# Mutating a nanobody against Oxynema cytosine deaminase

The surface that the nanobody covers on cytosine deaminase from Oxynema is built from helices, strands and the loops between them, and it mixes charged with nonpolar side chains. Every structure and outcome described here is computed, and none comes from a binding measurement.

Target sequence: MVFGSLYPFLAAIEPLPEAEILVVEGWLPDYALEAALAQFDRGNYRQLVTTGLPLARGSYLVEYRDFATLAAATLAAVGADRDRLVAVPGPAVMKDRTYASAVALREWSIATGTEVRAIDLISLGPHTRRSWLLFQLALSEIDVSVGAIAVEPMDYDPQRWWQSSAGVRSVISETIAYLYARFFQGTI

Starting nanobody (VHH): EVQLQASGGGFVQPGGSLRLSCAASGYTFSIFAMGWFRQAPGKEREFVSAIDRYGGEYTYYADSVKGRFTISRDNSKNTVYLQMNSLRAEDTATYYCAPFYGVPYSTSTANYKYWGQGTQVTVSS

Predicted starting complex, target first:
Amino acid sequence: MVFGSLYPFLAAIEPLPEAEILVVEGWLPDYALEAALAQFDRGNYRQLVTTGLPLARGSYLVEYRDFATLAAATLAAVGADRDRLVAVPGPAVMKDRTYASAVALREWSIATGTEVRAIDLISLGPHTRRSWLLFQLALSEIDVSVGAIAVEPMDYDPQRWWQSSAGVRSVISETIAYLYARFFQGTI
Amino acid sequence: EVQLQASGGGFVQPGGSLRLSCAASGYTFSIFAMGWFRQAPGKEREFVSAIDRYGGEYTYYADSVKGRFTISRDNSKNTVYLQMNSLRAEDTATYYCAPFYGVPYSTSTANYKYWGQGTQVTVSS
Repeated sequence: MVFGSLYPFLAAIEPLPEAEILVVEGWLPDYALEAALAQFDRGNYRQLVTTGLPLARGSYLVEYRDFATLAAATLAAVGADRDRLVAVPGPAVMKDRTYASAVALREWSIATGTEVRAIDLISLGPHTRRSWLLFQLALSEIDVSVGAIAVEPMDYDPQRWWQSSAGVRSVISETIAYLYARFFQGTI
Repeated sequence: EVQLQASGGGFVQPGGSLRLSCAASGYTFSIFAMGWFRQAPGKEREFVSAIDRYGGEYTYYADSVKGRFTISRDNSKNTVYLQMNSLRAEDTATYYCAPFYGVPYSTSTANYKYWGQGTQVTVSS
């Protein structure tokens, strides 16, 4: 049935064996950041990288003014190896925010001279397919392969996503957003 | 191509002052924190100071330079500065600038490739 295959399609789990860097989107909730650290500890990644844009609310009142830096600080607080932890913040943009984060990662690789052939991207549930596409698009300019690892969301049951407003909103909106990115925002 | 041009070094007596500048190009300067690093002959490159991308609200200093050095930046000129006061013989090194990607809890330089030539600072009587 199409409904039974939609969630697994969107919430992709296709890591690359050769991935050298684990990238996690910094807007993810704390439980997903902890899952990213667990993946980092299980794998052979040399760096754990957070991405994210400036906070849209309260940024003047907090020490960490963007999601990348905030997520990196969170990871350090829960035990991540600080010498292998890198925050890559992106610019303040109001649209195409996921793509802007991916471009910032590309710019980081260029600016540091970090030679990377493959990364794994951690994102949350159905958002993963779209983030994966957009990171592939941005990183194709420097010939970097991108794997994907979806973390399971905790605000609805993924196996019964149609039985809650949170699940329906997540799956349907990300399906639409993915199709838009796939066919109108750029080529595959 | 990334280019990092550090300048402003020279010979100075202990207690003296120098102001270093670093012009950056080849990447989007305003979205990255910037750091100063130094390397004495026969030693590993070490962290000196860093400044956030927001124009200096958050600055960081190695303990050995705290209170004596001041980092600043001008995003309109793609330039980071290091004001060095009360210089000591142990401050003698080649000074480099680089995009700084460490969080407040990490000063690792393991992934930096583009260091430029740096600028020599020599503090002696």

Residues are numbered sequentially along each chain, without an antibody numbering scheme. Each variant is made from the running best and compared with it. The starting design has no reliable pose on the target, so its residues have no assignable contacts.

## R53L/Y58N/P104S

The binder's CDR2 loses the charge of Arg53 and the ring of Tyr58, while Pro104 in CDR3 becomes a more flexible serine. The combination is predicted to impair binding. Its pose is uncertain too, so contacts cannot explain the result.

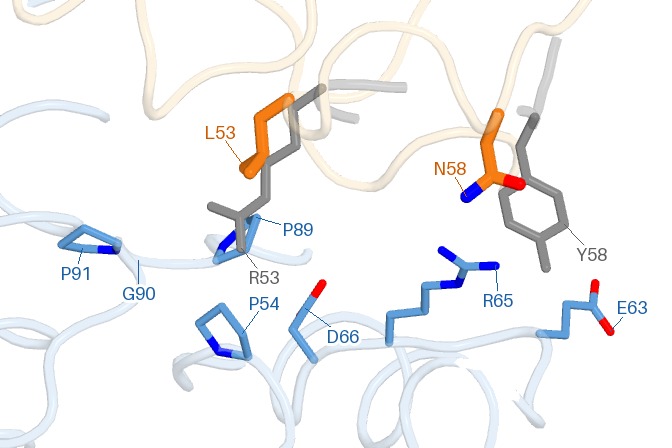
R53L and Y58N are shown with target Glu63, Arg65, Asp66 and Pro89, with old side chains gray, new ones orange and target residues blue. Dashes in these pictures mark polar contacts in a single prediction; only those that persist from model to model count as bonds in the text.

## G26I/E57D

Flexible Gly26 in CDR1 becomes a branched isoleucine, and the acidic side chain of Glu57 in CDR2 shortens by one carbon. This pair is predicted to be damaging, and no dependable placement emerges.

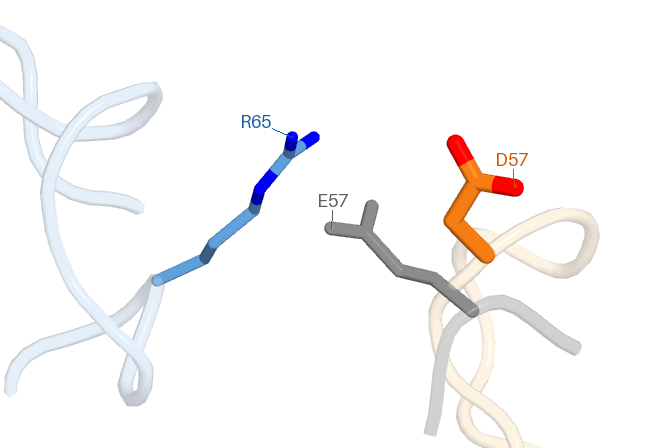
E57D is shown with target Arg65.

## P99T/S108D

Within CDR3, threonine releases the backbone constraint of Pro99, and aspartate puts a negative charge in place of Ser108. Together they are predicted to impair binding, with the interface still undefined.

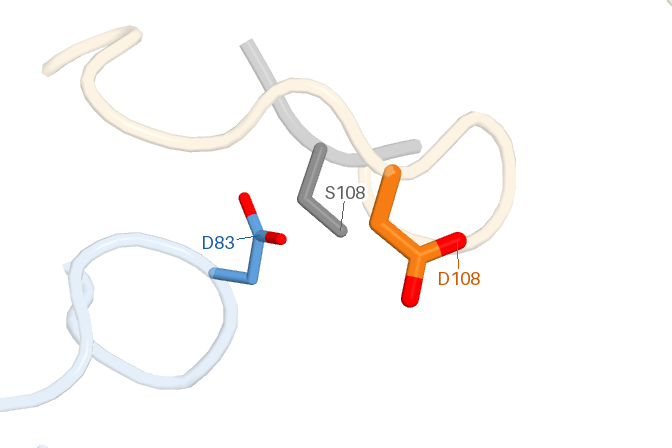
S108D is shown with target Asp83.

## Y54F/Y105H/S106F

Tyr54 in CDR2 loses its hydroxyl. In CDR3, Tyr105 becomes a smaller histidine and Ser106 a bulky phenylalanine. Rearranging the aromatic groups this way is predicted to be damaging, though no trustworthy pose shows why.

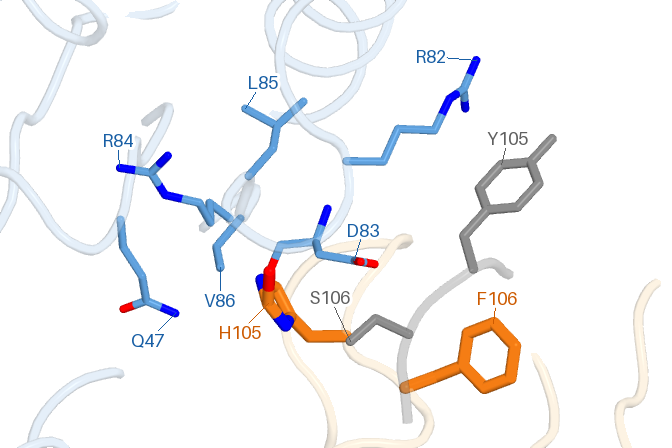
Y105H and S106F are shown with target Arg82, Asp83 and Leu85, the old binder laid onto the new pose.

## Y27L/T28H

Two CDR1 neighbours change, with Tyr27 becoming aliphatic and Thr28 gaining an imidazole ring. The variant is predicted to impair binding, and its contacts remain unknown.

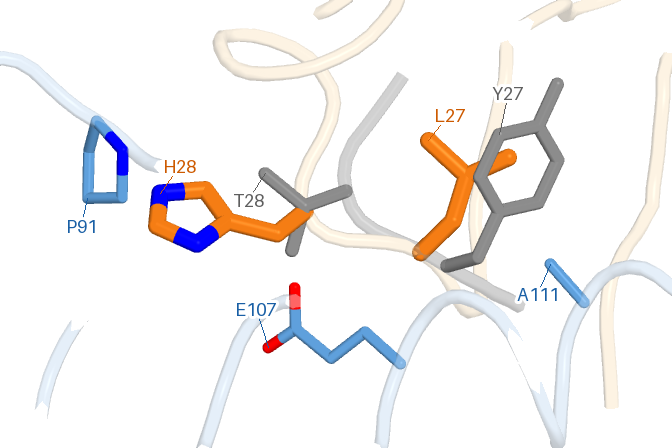
Y27L and T28H are shown with target Pro91, Glu107 and Ala111.

## F32R/Y112F

A charged arginine replaces hydrophobic Phe32 in CDR1, and Tyr112 in CDR3 loses its hydroxyl. These mutations are predicted to be damaging. Losing a nonpolar ring may matter, but the pose is unresolved and neither change is tested alone.

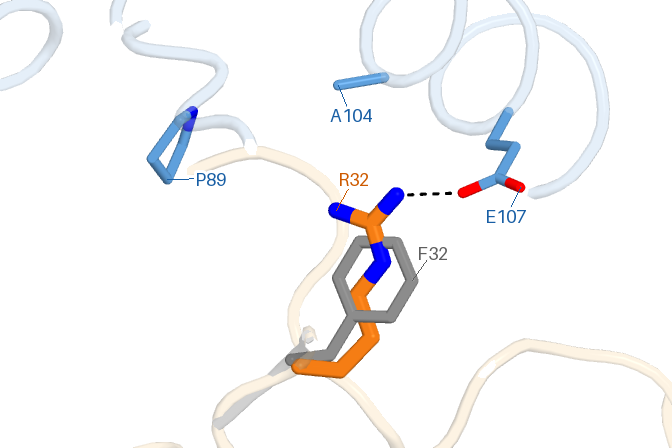
F32R is shown with target Pro89, Ala104 and Glu107, the old binder laid onto the new pose.

## Y54I/Y112E

Two binder tyrosines are replaced, Tyr54 in CDR2 by isoleucine and Tyr112 in CDR3 by glutamate. Removing both rings is predicted to impair binding, again without a settled pose.

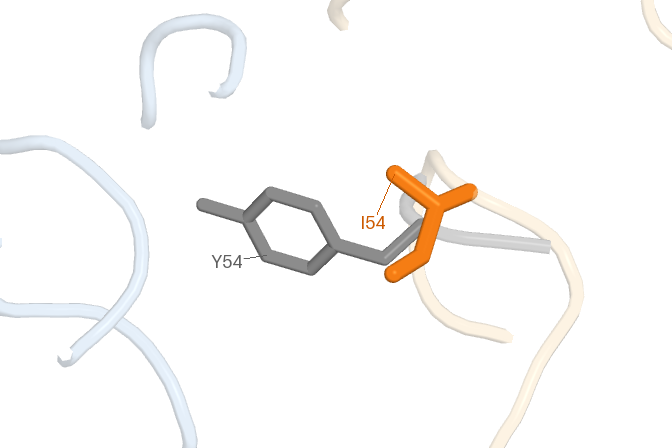
Y54I is shown with the old binder laid onto the new pose and no target residue near enough to draw.

## D52E/R53L/E57D

In CDR2, Asp52 lengthens, Glu57 shortens and Arg53 becomes neutral, leaving the loop more negative. The set is predicted to be damaging. There are no reliable contacts from which to infer a cause.

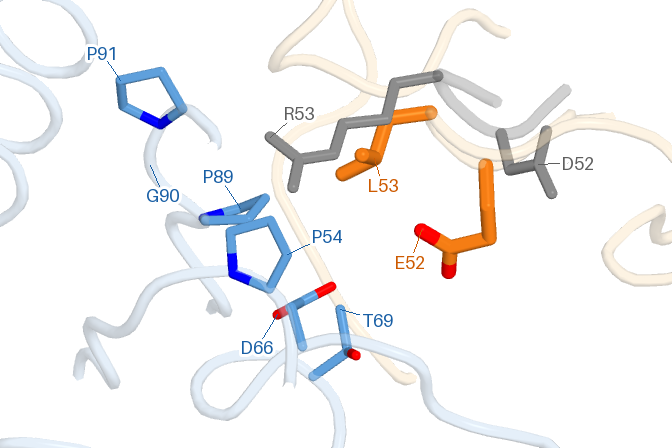
D52E and R53L are shown with target Asp66, Thr69, Pro89 and Gly90.

## I31D/E57S/N111G

Ile31 in CDR1 becomes acidic, Glu57 in CDR2 loses its charge, and Asn111 in CDR3 loses its side chain. This variant is predicted to impair binding. Its placement is uncertain, and the three effects cannot be separated.

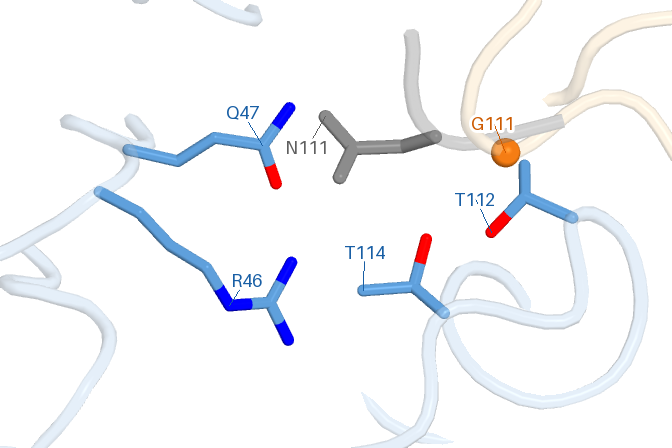
N111G is shown with target Arg46, Gln47, Thr112 and Thr114.

## K113R

Lys113 in CDR3 keeps its positive charge but trades an amine for a broader guanidinium group. The exchange is predicted to be damaging. The effect belongs to this one position, although no clear pose accounts for it.

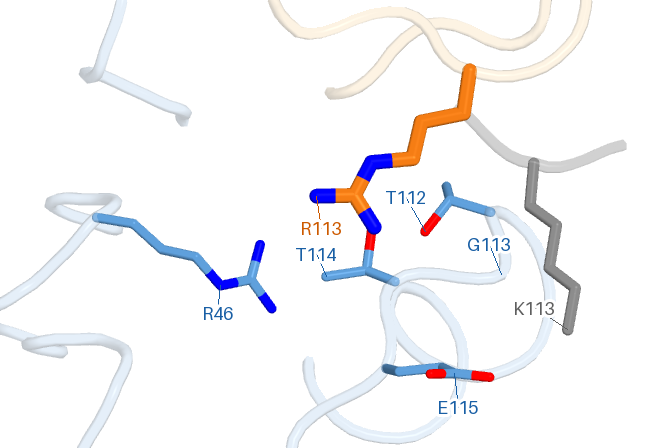
K113R is shown with target Thr112, Gly113 and Glu115.

## Y27L/T28I/Y105F

Tyr27 and Thr28 in CDR1 and Tyr105 in CDR3 each give way to a residue without a hydroxyl. The more hydrophobic loops are predicted to impair binding. The pose stays uncertain, and the starting design remains the running best.

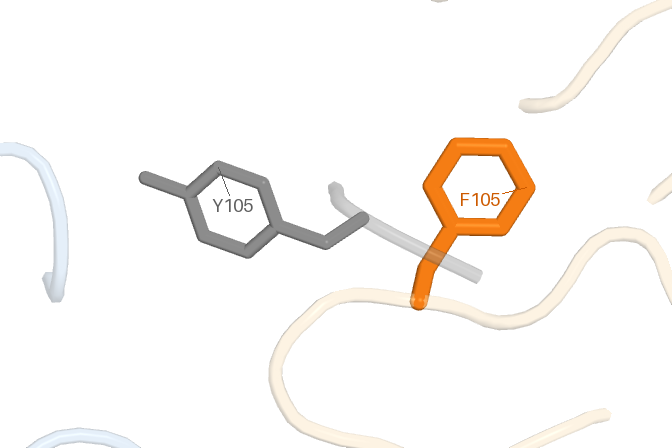
Y105F is shown with the old binder laid onto the new pose and no target residue within drawing distance.

## I31L/Y101N

Ile31 in CDR1 becomes its isomer leucine, and Tyr101 in CDR3 becomes a small, polar asparagine. The pair is predicted to improve binding and becomes the running best.

The binder now has a defined pose. Its Leu31 rests against target Pro91. Its Asn101 lies against target Ala87 and forms two hydrogen bonds with that residue's backbone, one from its own backbone and one from its side chain. Ala87 belongs to a strand, and a short amide may allow a close approach that a tyrosine ring would obstruct. Because the mutations arrive together, neither can take sole credit.

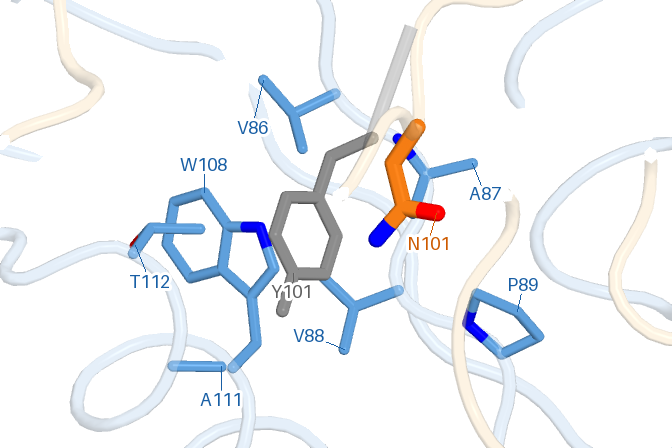
Y101N is shown with target Val86, Ala87 and Trp108.

## G55S/F100W/T107N

Gly55 in CDR2 gains a small polar side chain, while in CDR3 Phe100 gains a larger ring system and Thr107 becomes an amide. None of the old residues has a persistent target contact. This variant is predicted to be strongly advantageous, and all three mutations are carried forward.

The backbone of binder Asn107 hydrogen-bonds to target Asp83. Binder Trp100 only grazes target Trp108, and Ser55 has no lasting contact. Elsewhere, binder Val103 settles against target Arg82 and Leu85, and framework Tyr60 gains a hydrogen bond to target Glu63. Binder Tyr58 loses its bond to the backbone of target Val62. The large gain may reflect better seating of CDR3 as a whole, but no mutation is isolated as its cause.

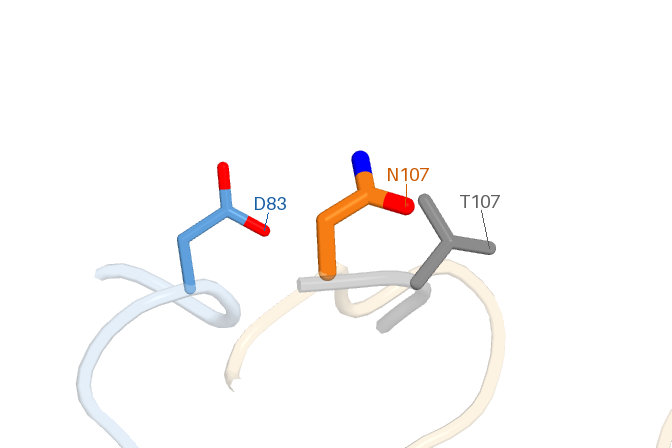
T107N is shown with target Asp83.

## L31R

Leu31 in CDR1, which nestles among target Gly90, Pro91, Ala104 and Glu107, becomes a long, charged arginine. The mutation is predicted to be damaging, so leucine stays.

Binder Arg31 forms a salt bridge with target Glu107 but gives up the leucine's packing. Binder Tyr58 regains its bond to the target Val62 backbone, and binder Tyr60 and Tyr114 come to rest on target Glu63 and Ala111, respectively. These additions apparently do not make up the loss. The patch probably suits a compact nonpolar side chain, since a charged group must shed water to form an ion pair.

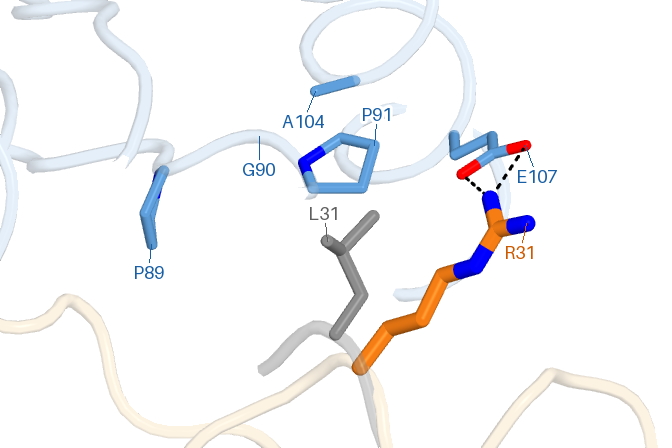
L31R is shown with target Gly90, Pro91, Ala104 and Glu107.

## E57S

Glu57 in CDR2, which forms a salt bridge with target Arg65, becomes a short, neutral serine. This change is predicted to improve binding and joins the running best.

Binder Ser57 makes no consistent target contact, and a second salt bridge, from binder Lys113 to target Glu115, also disappears. The contacts therefore do not explain the gain. Possibly the ion pairs return too little to pay for desolvating and ordering long side chains. The same mutation is part of the unfavorable I31D/E57S/N111G, which shows that a group's result need not hold for one member in another background.

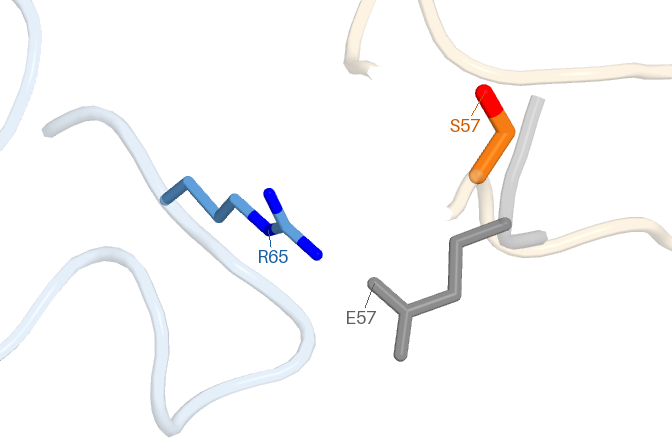
E57S is shown with target Arg65.

## Y105G/K113G

Two CDR3 residues become glycine. Tyr105 only brushes target Asp83, while Lys113 lies against target Gly113 and shares a backbone-to-backbone hydrogen bond with target Thr112. The double mutation is predicted to be advantageous and is kept.

Binder Gly113 now bonds backbone to backbone with both target Thr112 and Gly113. Binder Gly105 lightly touches target Arg82 and Asp83, and the backbone of neighbouring Pro104 gains a hydrogen bond to that arginine. Binder Asn101 loses a bond to the backbone of target Leu85.

Glycine may let the main chain fit closer to these target loops. That would agree with the unfavorable predictions for arginine at 113 and for variants with histidine or phenylalanine at 105, although those lack reliable poses. The share of each glycine is unknown.

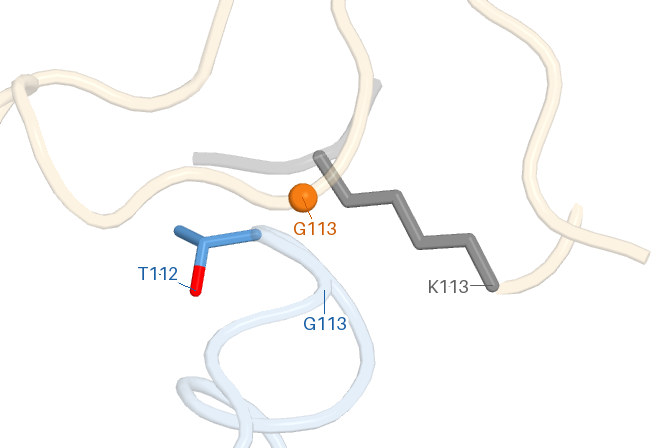
K113G is shown with target Thr112 and Gly113.

## The overall best design

The best design carries I31L/G55S/E57S/F100W/Y101N/Y105G/T107N/K113G. Together these mutations are predicted to improve binding greatly over the start, and the interface is modelled with confidence.

Final sequence: EVQLQASGGGFVQPGGSLRLSCAASGYTFSLFAMGWFRQAPGKEREFVSAIDRYSGSYTYYADSVKGRFTISRDNSKNTVYLQMNSLRAEDTATYYCAPWNGVPGSNSTANYGYWGQGTQVTVSS

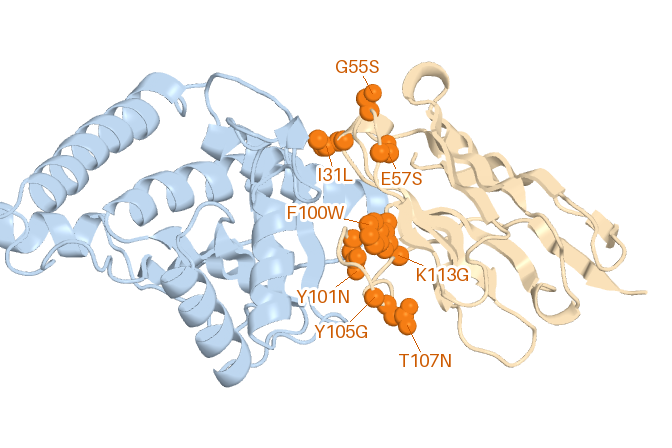
The whole final complex is shown with the target pale blue, the binder pale orange and side chains that differ from the start as orange spheres.

## What this target wants from a binder

The predictions favor nonpolar packing on the target helix that bears Trp108, Ala111 and Thr112, supplied by binder Tyr27, Phe32, Pro99, Tyr112 and Tyr114. At binder position 31, between that helix and target Pro91, they favor leucine over arginine.

They also favor a CDR3 that makes hydrogen bonds involving the main chain. A small amide at binder position 101 pairs with target Ala87, and glycine at 113 pairs with target Thr112 and Gly113. Binder residues 104 to 108, mostly small or polar, follow target Arg82 and Asp83. On the CDR2 side, binder Tyr54 and framework Tyr60 offer hydrogen bonds to target Asp66 and Glu63, while position 57 does better with serine than glutamate.

The predictions argue against trading good packing for a salt bridge, or keeping a charge only because an opposite one lies nearby. More tentatively, they argue against bulky side chains at binder positions 101, 105 and 113, where the backbone appears to need room to approach the target.